Biochemist: The target is an archaeal flavin reductase like domain-containing protein: MIWEIIKRRDLYRSVLVSVRAPIIVLGQEEVRDNVGVVHWHMPASLEPVKYAISVRSDDSIKNMISRAGNFVVNFVGYEYRNHVLACENEDGLFVDIFEFLGFTKKNSIIIESPRIKEAKVFLECEVEQEFDSGDHTIFIGKVVGP

The starting antibody Fv is: VH: QVQLQESGPGLVAPSQSLSITCTVSGFSLTRYRMNWVRQPPGKGLEWLGMINQSGYTSYNSALKSRLSISKDNSKSQVFLKMNSLHTDDTARYYCARMDKLSLDYWGQGTTLTVSS VL: DIVLTQSPASLSASVGETVTITCRASGNINDDLAWYQQKQGKSPQLLVYYALLLEDGVPSRFSGSGSGTQYSLKINSLQPDDFGSYYCQHGTLTQITFGGGTKLEIK

Predicted complex (target, then binder):
Amino acid sequence: MIWEIIKRRDLYRSVLVSVRAPIIVLGQEEVRDNVGVVHWHMPASLEPVKYAISVRSDDSIKNMISRAGNFVVNFVGYEYRNHVLACENEDGLFVDIFEFLGFTKKNSIIIESPRIKEAKVFLECEVEQEFDSGDHTIFIGKVVGP
Amino acid sequence: QVQLQESGPGLVAPSQSLSITCTVSGFSLTRYRMNWVRQPPGKGLEWLGMINQSGYTSYNSALKSRLSISKDNSKSQVFLKMNSLHTDDTARYYCARMDKLSLDYWGQGTTLTVSS
Amino acid sequence: DIVLTQSPASLSASVGETVTITCRASGNINDDLAWYQQKQGKSPQLLVYYALLLEDGVPSRFSGSGSGTQYSLKINSLQPDDFGSYYCQHGTLTQITFGGGTKLEIK
């Protein structure tokens, strides 16, 4: 499955990245989920398997990935293109971003960040590298599941 | 019940290598990033590097060419190696556990003196 | 790379006074800032994480504040046990930076 996605990357121009992390709300720590559209993504290694994403540095999801140290890359089919467009126009600091977008939240197998049930494929990633690239931040994650 | 303890050689000659071991208990090295920090006498804290849950390492760029961090999860041990020692490397060396992008538990530190 | 500039470098104060230590970051660090206390001859101890939140067991006379690039640690009603050195710290998943430290001495 992952090898087919790597070989046919142009079929997935955008992916949905999901994360669970603490944020500060009214002076208190709260754990929240977020989902963001990522257009700039690529396989980063075949052995071990790694995946890279580039997110806007001013997007709330960037700071959440930095705190969580993990994220899920969700590959959704073209039938969800309107959900992806809706996600692109929203910040994921809503209480129930999955319900707002019309996606079903499911627990991941290895990491704490949730996955999208409707995704054809999902990659559970542990962050190995994080670095600035101008107005974007690049995360390279080791794929640890499934 | 979380405990970290560093052990090292104490005194080393210039140009030699340093090896320090951090032994931890009360948590698993598979669940936390571990860091090395040093403090020269009378000076501030200097971060040396870290090792993540999967064994990936990151280093202070100024020292990267001389540093190596590794771990043995089954022995609950993290290792720091530093090559080509200079008298300026005289310091107290700490290991520390990372949580919430902060260092929540520290060892007592071990002193390294680099002297001829 | 983020640089943390801590001020003052040293501070003299009496028991019962209130003091404030500042930490300025060279860029926005999104409240990912910690404060440490180090008593003479001891290891550093975490006081504050995420700029605002007290670590368990830390007295409520300590408080963190700030956002963006400007952060502060306030110590109300100084006790004899509060004298020592204080450090701010910023961390990411791959890098940690410390401020230069503030030495708090009894007047």

Every structure and binding outcome here is a computational prediction, with no experimental measurement behind it.

The first candidate pairs H:K100F with L:T94S, numbering each chain sequentially and leaving target residues unprefixed. H:K100 forms a salt bridge with E29, and L:T94 rests against Q129. Does the binder stick better?

Structural biologist: No, predicted binding is far worse, with no reliable placement on the target. Losing the charge opposite E29 may be responsible, but the mutations are not separated. The starting design remains our reference.

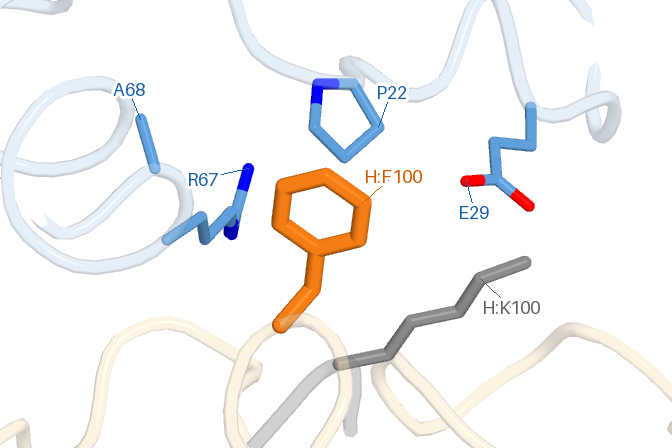
H:K100F near P22, E29 and R67, with the old side chain gray, the new one orange and target residues blue. Only one of the repeated predictions is pictured each time, with dashes for its possible hydrogen bonds; the description keeps to bonds found in a majority of the models.

Biochemist: H:N52 grazes V127 and E128, and L:T92 grazes E130. Does combining H:N52I and L:T92R with H:K100F, opposite E29, favour or disfavour binding?

Structural biologist: It strongly disfavours modelled binding, and no convincing complex emerges. Both candidates remove the lysine, which casts suspicion on that change.

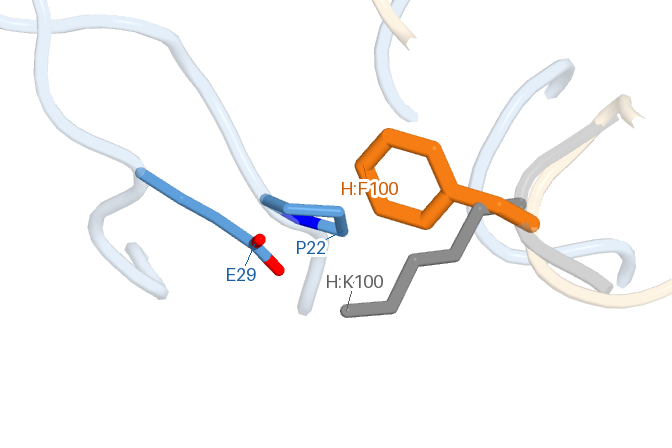
H:K100F overlaid on the reference pose beside P22 and E29.

Biochemist: L:Y50 lies against P22 and R67, and L:T94 against Q129. How would you characterise L:Y50N with L:T94L?

Structural biologist: Severely impaired binding is predicted, with no dependable contacts to inspect. Small, polar asparagine may cover the proline and the arginine's hydrocarbon stem poorly, or leucine may crowd Q129.

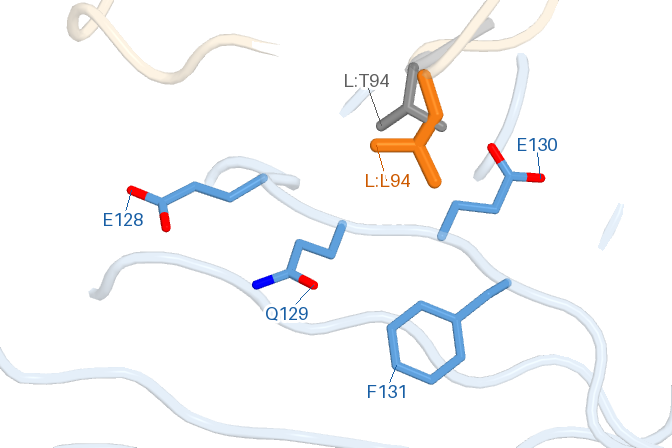
L:T94L overlaid on the reference pose near E128, Q129 and E130.

Biochemist: H:Y56 packs against Q129 and E128 and hydrogen-bonds to the former, while L:L53 touches E29. True or false: H:Y56H with L:L53Y boosts affinity.

Structural biologist: False; expected affinity falls sharply, and the binding geometry is uncertain. Histidine may not reproduce the tyrosine's contacts, and the new tyrosine may be too bulky beside E29.

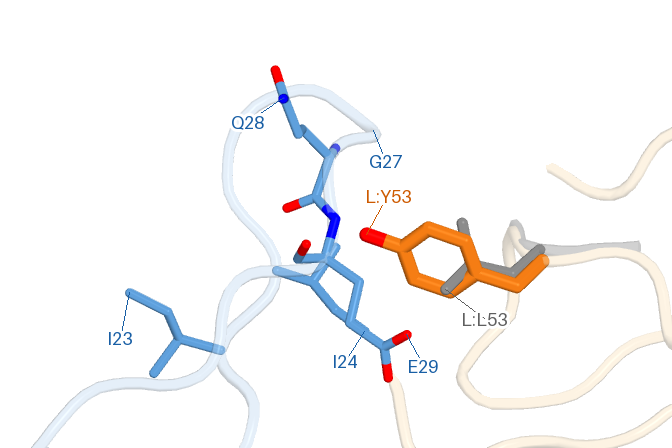
L:L53Y beside I24, Q28 and E29.

Biochemist: H:S54 hydrogen-bonds to E126, as H:Y56 does to Q129. L:N30 touches N63 and bonds to R67 through its own backbone. How does a candidate with H:S54K, H:Y56F and L:N30A rank against the reference?

Structural biologist: The reference is predicted to bind far more strongly. The candidate has no trustworthy pose, perhaps because it gives up hydroxyl and amide groups suited to this polar surface.

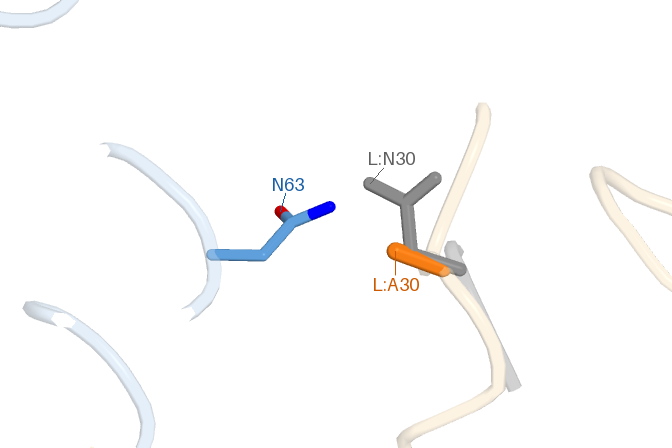
L:N30A next to N63.

Biochemist: H:Q53 has no lasting target contact, and L:T94 sits against Q129. Is H:Q53P with L:T94S better, worse or the same?

Structural biologist: Better, by prediction, and this becomes the reference. L:S94 hydrogen-bonds to the backbone of E130, perhaps approaching more easily without threonine's methyl group. H:P53 still makes no steady contact, though it could stiffen its loop. Either mutation might supply the gain.

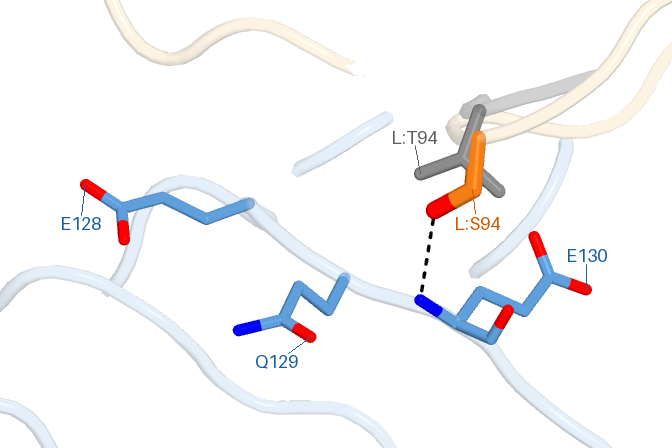
L:T94S alongside E128, Q129 and E130.

Biochemist: H:N52 skims V127 and E128, L:Y49 hydrogen-bonds to E29, and L:L52 contacts I24. Do H:N52F, L:Y49F and L:L52F make the binder stick better?

Structural biologist: No, computed binding is much worse, without a credible docking arrangement. The hydroxyl serving E29 is gone, and the added rings may not fit.

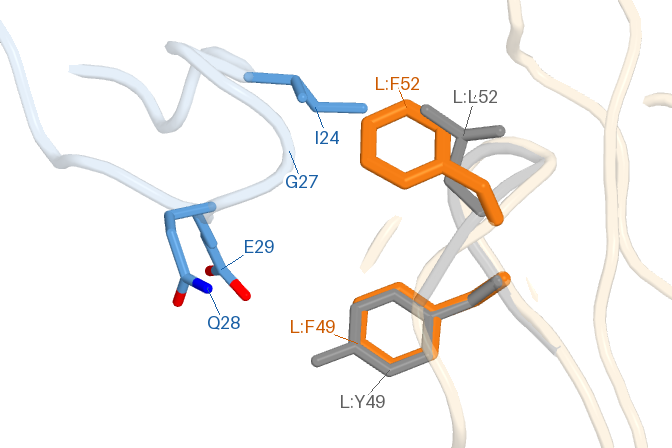
L:L52F and L:Y49F overlaid on the reference pose near I24, G27 and E29.

Biochemist: Take just H:N52I and H:K100F, replacing the light touch on V127 and E128 and the bridge to E29. Does that favour binding?

Structural biologist: It heavily disfavours predicted binding, again leaving the pose unresolved. The pair therefore does badly without L:T92R too. I suspect the lost charge, although H:K100F is not isolated.

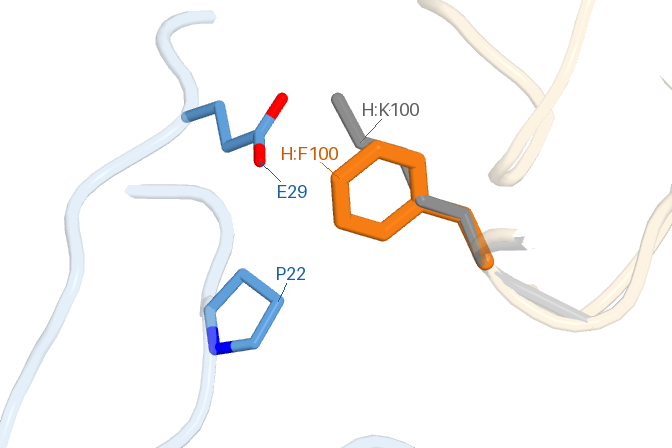
H:K100F superimposed on the reference pose with P22 and E29.

Biochemist: H:Y56 engages E128 and Q129, H:S58 hardly reaches E128, and L:T92 now leans on E130. Characterise H:Y56S, H:S58N and L:T92R together.

Structural biologist: Improved binding is predicted, and all three enter the reference. H:S56 hydrogen-bonds to E128, H:N58 to Q129 and the backbone of E128, and L:R92 forms a salt bridge with D132. Elsewhere, H:R31 pairs with E112, H:R33 bonds to the backbone of G69, and the H:S54 backbone bonds to E126, while L:L93 and L:S94 lose their hydrogen bonds to E130. Short polar groups and a positive charge plausibly suit this acidic strand, but the credit belongs to the set.

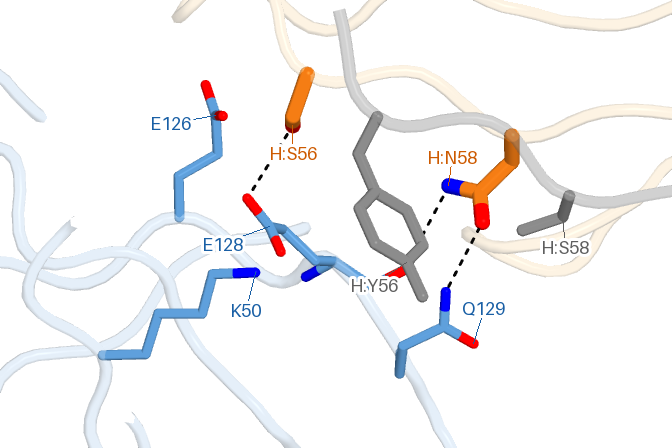
H:Y56S and H:S58N near E126, E128 and Q129.

Biochemist: H:R31 has that bridge to E112, and L:L52 now rests on G27. True or false: H:R31I with L:L52E raises affinity.

Structural biologist: False; modelled affinity drops steeply, and the binder shifts position. H:I31 has no stable target contact, and L:E52 only brushes I24 and G27. Both mutations make the binder more negative, probably a poor match for this acidic site.

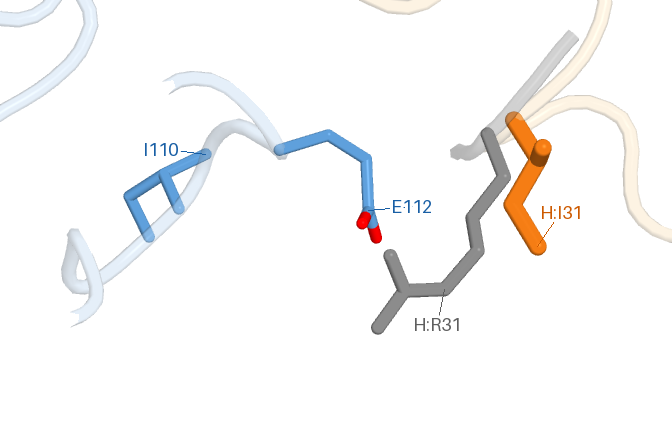
H:R31I beside I110 and E112.

Biochemist: L:D32 forms a salt bridge with R67, L:Y50 covers P22, I24 and R67, and L:L52 meets G27. Which binds more strongly, the reference or a candidate with L:D32Y, L:Y50F and L:L52S?

Structural biologist: The reference, by a wide predicted margin; the candidate cannot be placed with confidence. Depriving R67 of its acidic partner is a plausible cause, though the other mutations may contribute.

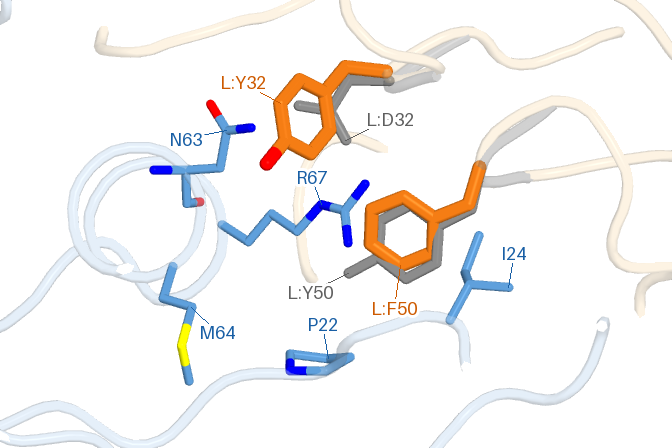
L:Y50F and L:D32Y overlaid on the reference pose near P22, I24 and R67.

Biochemist: H:N52 lightly touches E126, V127 and E128, L:E55 has no consistent contact, and L:R92 pairs with D132. Is H:N52T with L:E55A and L:R92N better, worse or the same?

Structural biologist: About the same in the predictions, so the reference stays. H:T52 hydrogen-bonds to E126, L:N92 settles against E130, and L:L93 and L:S94 regain their bonds to E130. These gains may offset the lost salt bridge.

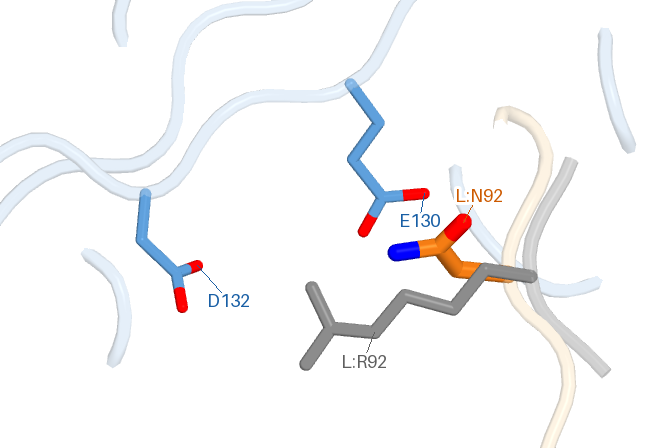
L:R92N with E130 and D132.

Biochemist: H:S56 hydrogen-bonds to E128, while L:L93 nestles against S66, G69 and V127. Does H:S56N with L:L93Q tighten binding?

Structural biologist: No, expected binding stays roughly where it is, and neither mutation is kept. H:N56 touches E128 without the hydrogen bond. L:Q93 contacts G69 and bonds to the backbones of S66 and R67, while H:R33 loses its bond to G69. It looks like an even trade.

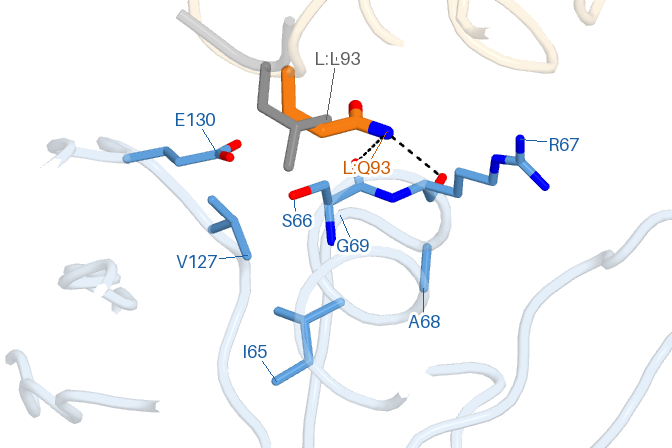
L:L93Q among S66, R67, G69 and V127.

Biochemist: H:R33 hydrogen-bonds to the backbones of G69 and V127, residues that L:L93 also touches. Does H:R33F with L:L93Q favour or disfavour binding?

Structural biologist: It greatly disfavours computed binding, leaving no well-defined complex. Since L:L93Q is tolerated in the previous candidate, H:R33F is the likelier cause: a phenyl ring cannot donate hydrogen bonds to backbone carbonyls.

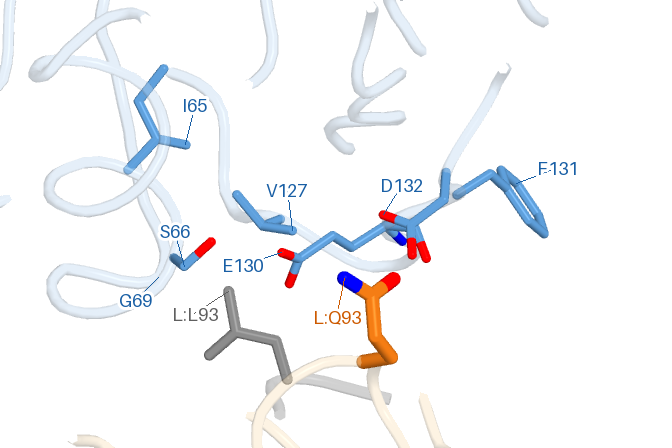
L:L93Q overlaid on the reference pose near S66, G69 and V127.

Biochemist: L:Y50 lies across P22, I24 and R67, and L:L93 across S66, G69 and V127. What is the outcome of L:Y50L with L:L93A?

Structural biologist: Improved predicted binding, so both are kept. L:L50 retains the tyrosine's partners, while L:A93 keeps only V127. H:R33 gains packing against G69, H:K100 against P22, and H:S54 hydrogen-bonds to K142. Smaller side chains that remain nonpolar may let the binder seat more closely, though their separate effects are unknown.

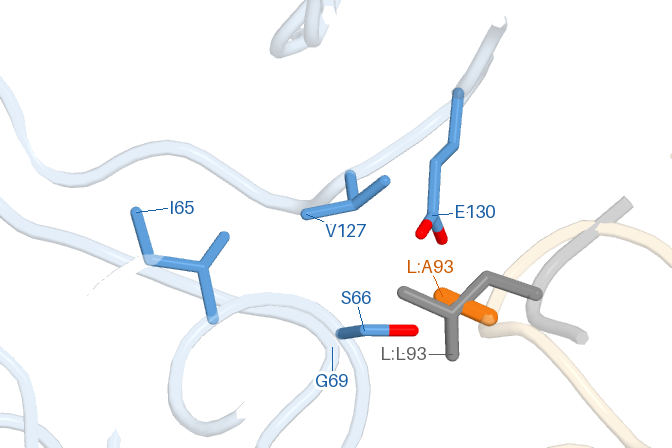
L:L93A near S66, G69 and V127.

Biochemist: Which design is best overall?

Structural biologist: That candidate, predicted to bind far better than the start. It carries H:Q53P, H:Y56S, H:S58N, L:Y50L, L:T92R, L:L93A and L:T94S, and its sequence is: VH: QVQLQESGPGLVAPSQSLSITCTVSGFSLTRYRMNWVRQPPGKGLEWLGMINPSGSTNYNSALKSRLSISKDNSKSQVFLKMNSLHTDDTARYYCARMDKLSLDYWGQGTTLTVSS VL: DIVLTQSPASLSASVGETVTITCRASGNINDDLAWYQQKQGKSPQLLVYLALLLEDGVPSRFSGSGSGTQYSLKINSLQPDDFGSYYCQHGRASQITFGGGTKLEIK

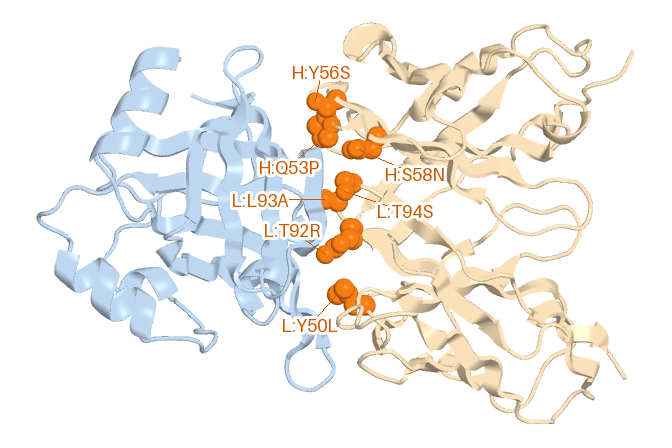
The final complex, with the target pale blue, the binder pale orange and side chains that differ from the start as orange spheres.

Biochemist: What does this target want from a binder?

Structural biologist: The predictions favour complementary charges: H:K100 opposite E29, H:R31 opposite E112 and L:D32 opposite R67. L:R92 bridges E130 and D132 in the final model, although it sits near the like-charged K62 and appears replaceable when other contacts compensate.

They also favour short polar side chains at H:S54, H:S56 and H:N58 along the strand bearing E126 and E128, with hydrogen bonds from H:R33 to the target backbone, L:Y49 to E29 and L:N30 to N63. Leucines at L:L50, L:L52 and L:L53 suit the patch around I24, H:L101 covers S66 and R67, and little L:A93 suffices against V127.

Avoid exchanging the charged anchors for hydrophobic residues, adding aromatic bulk, or putting small polar or acidic side chains beside I24. Because the mutations come in groups, each of these preferences is an inference from predicted combinations.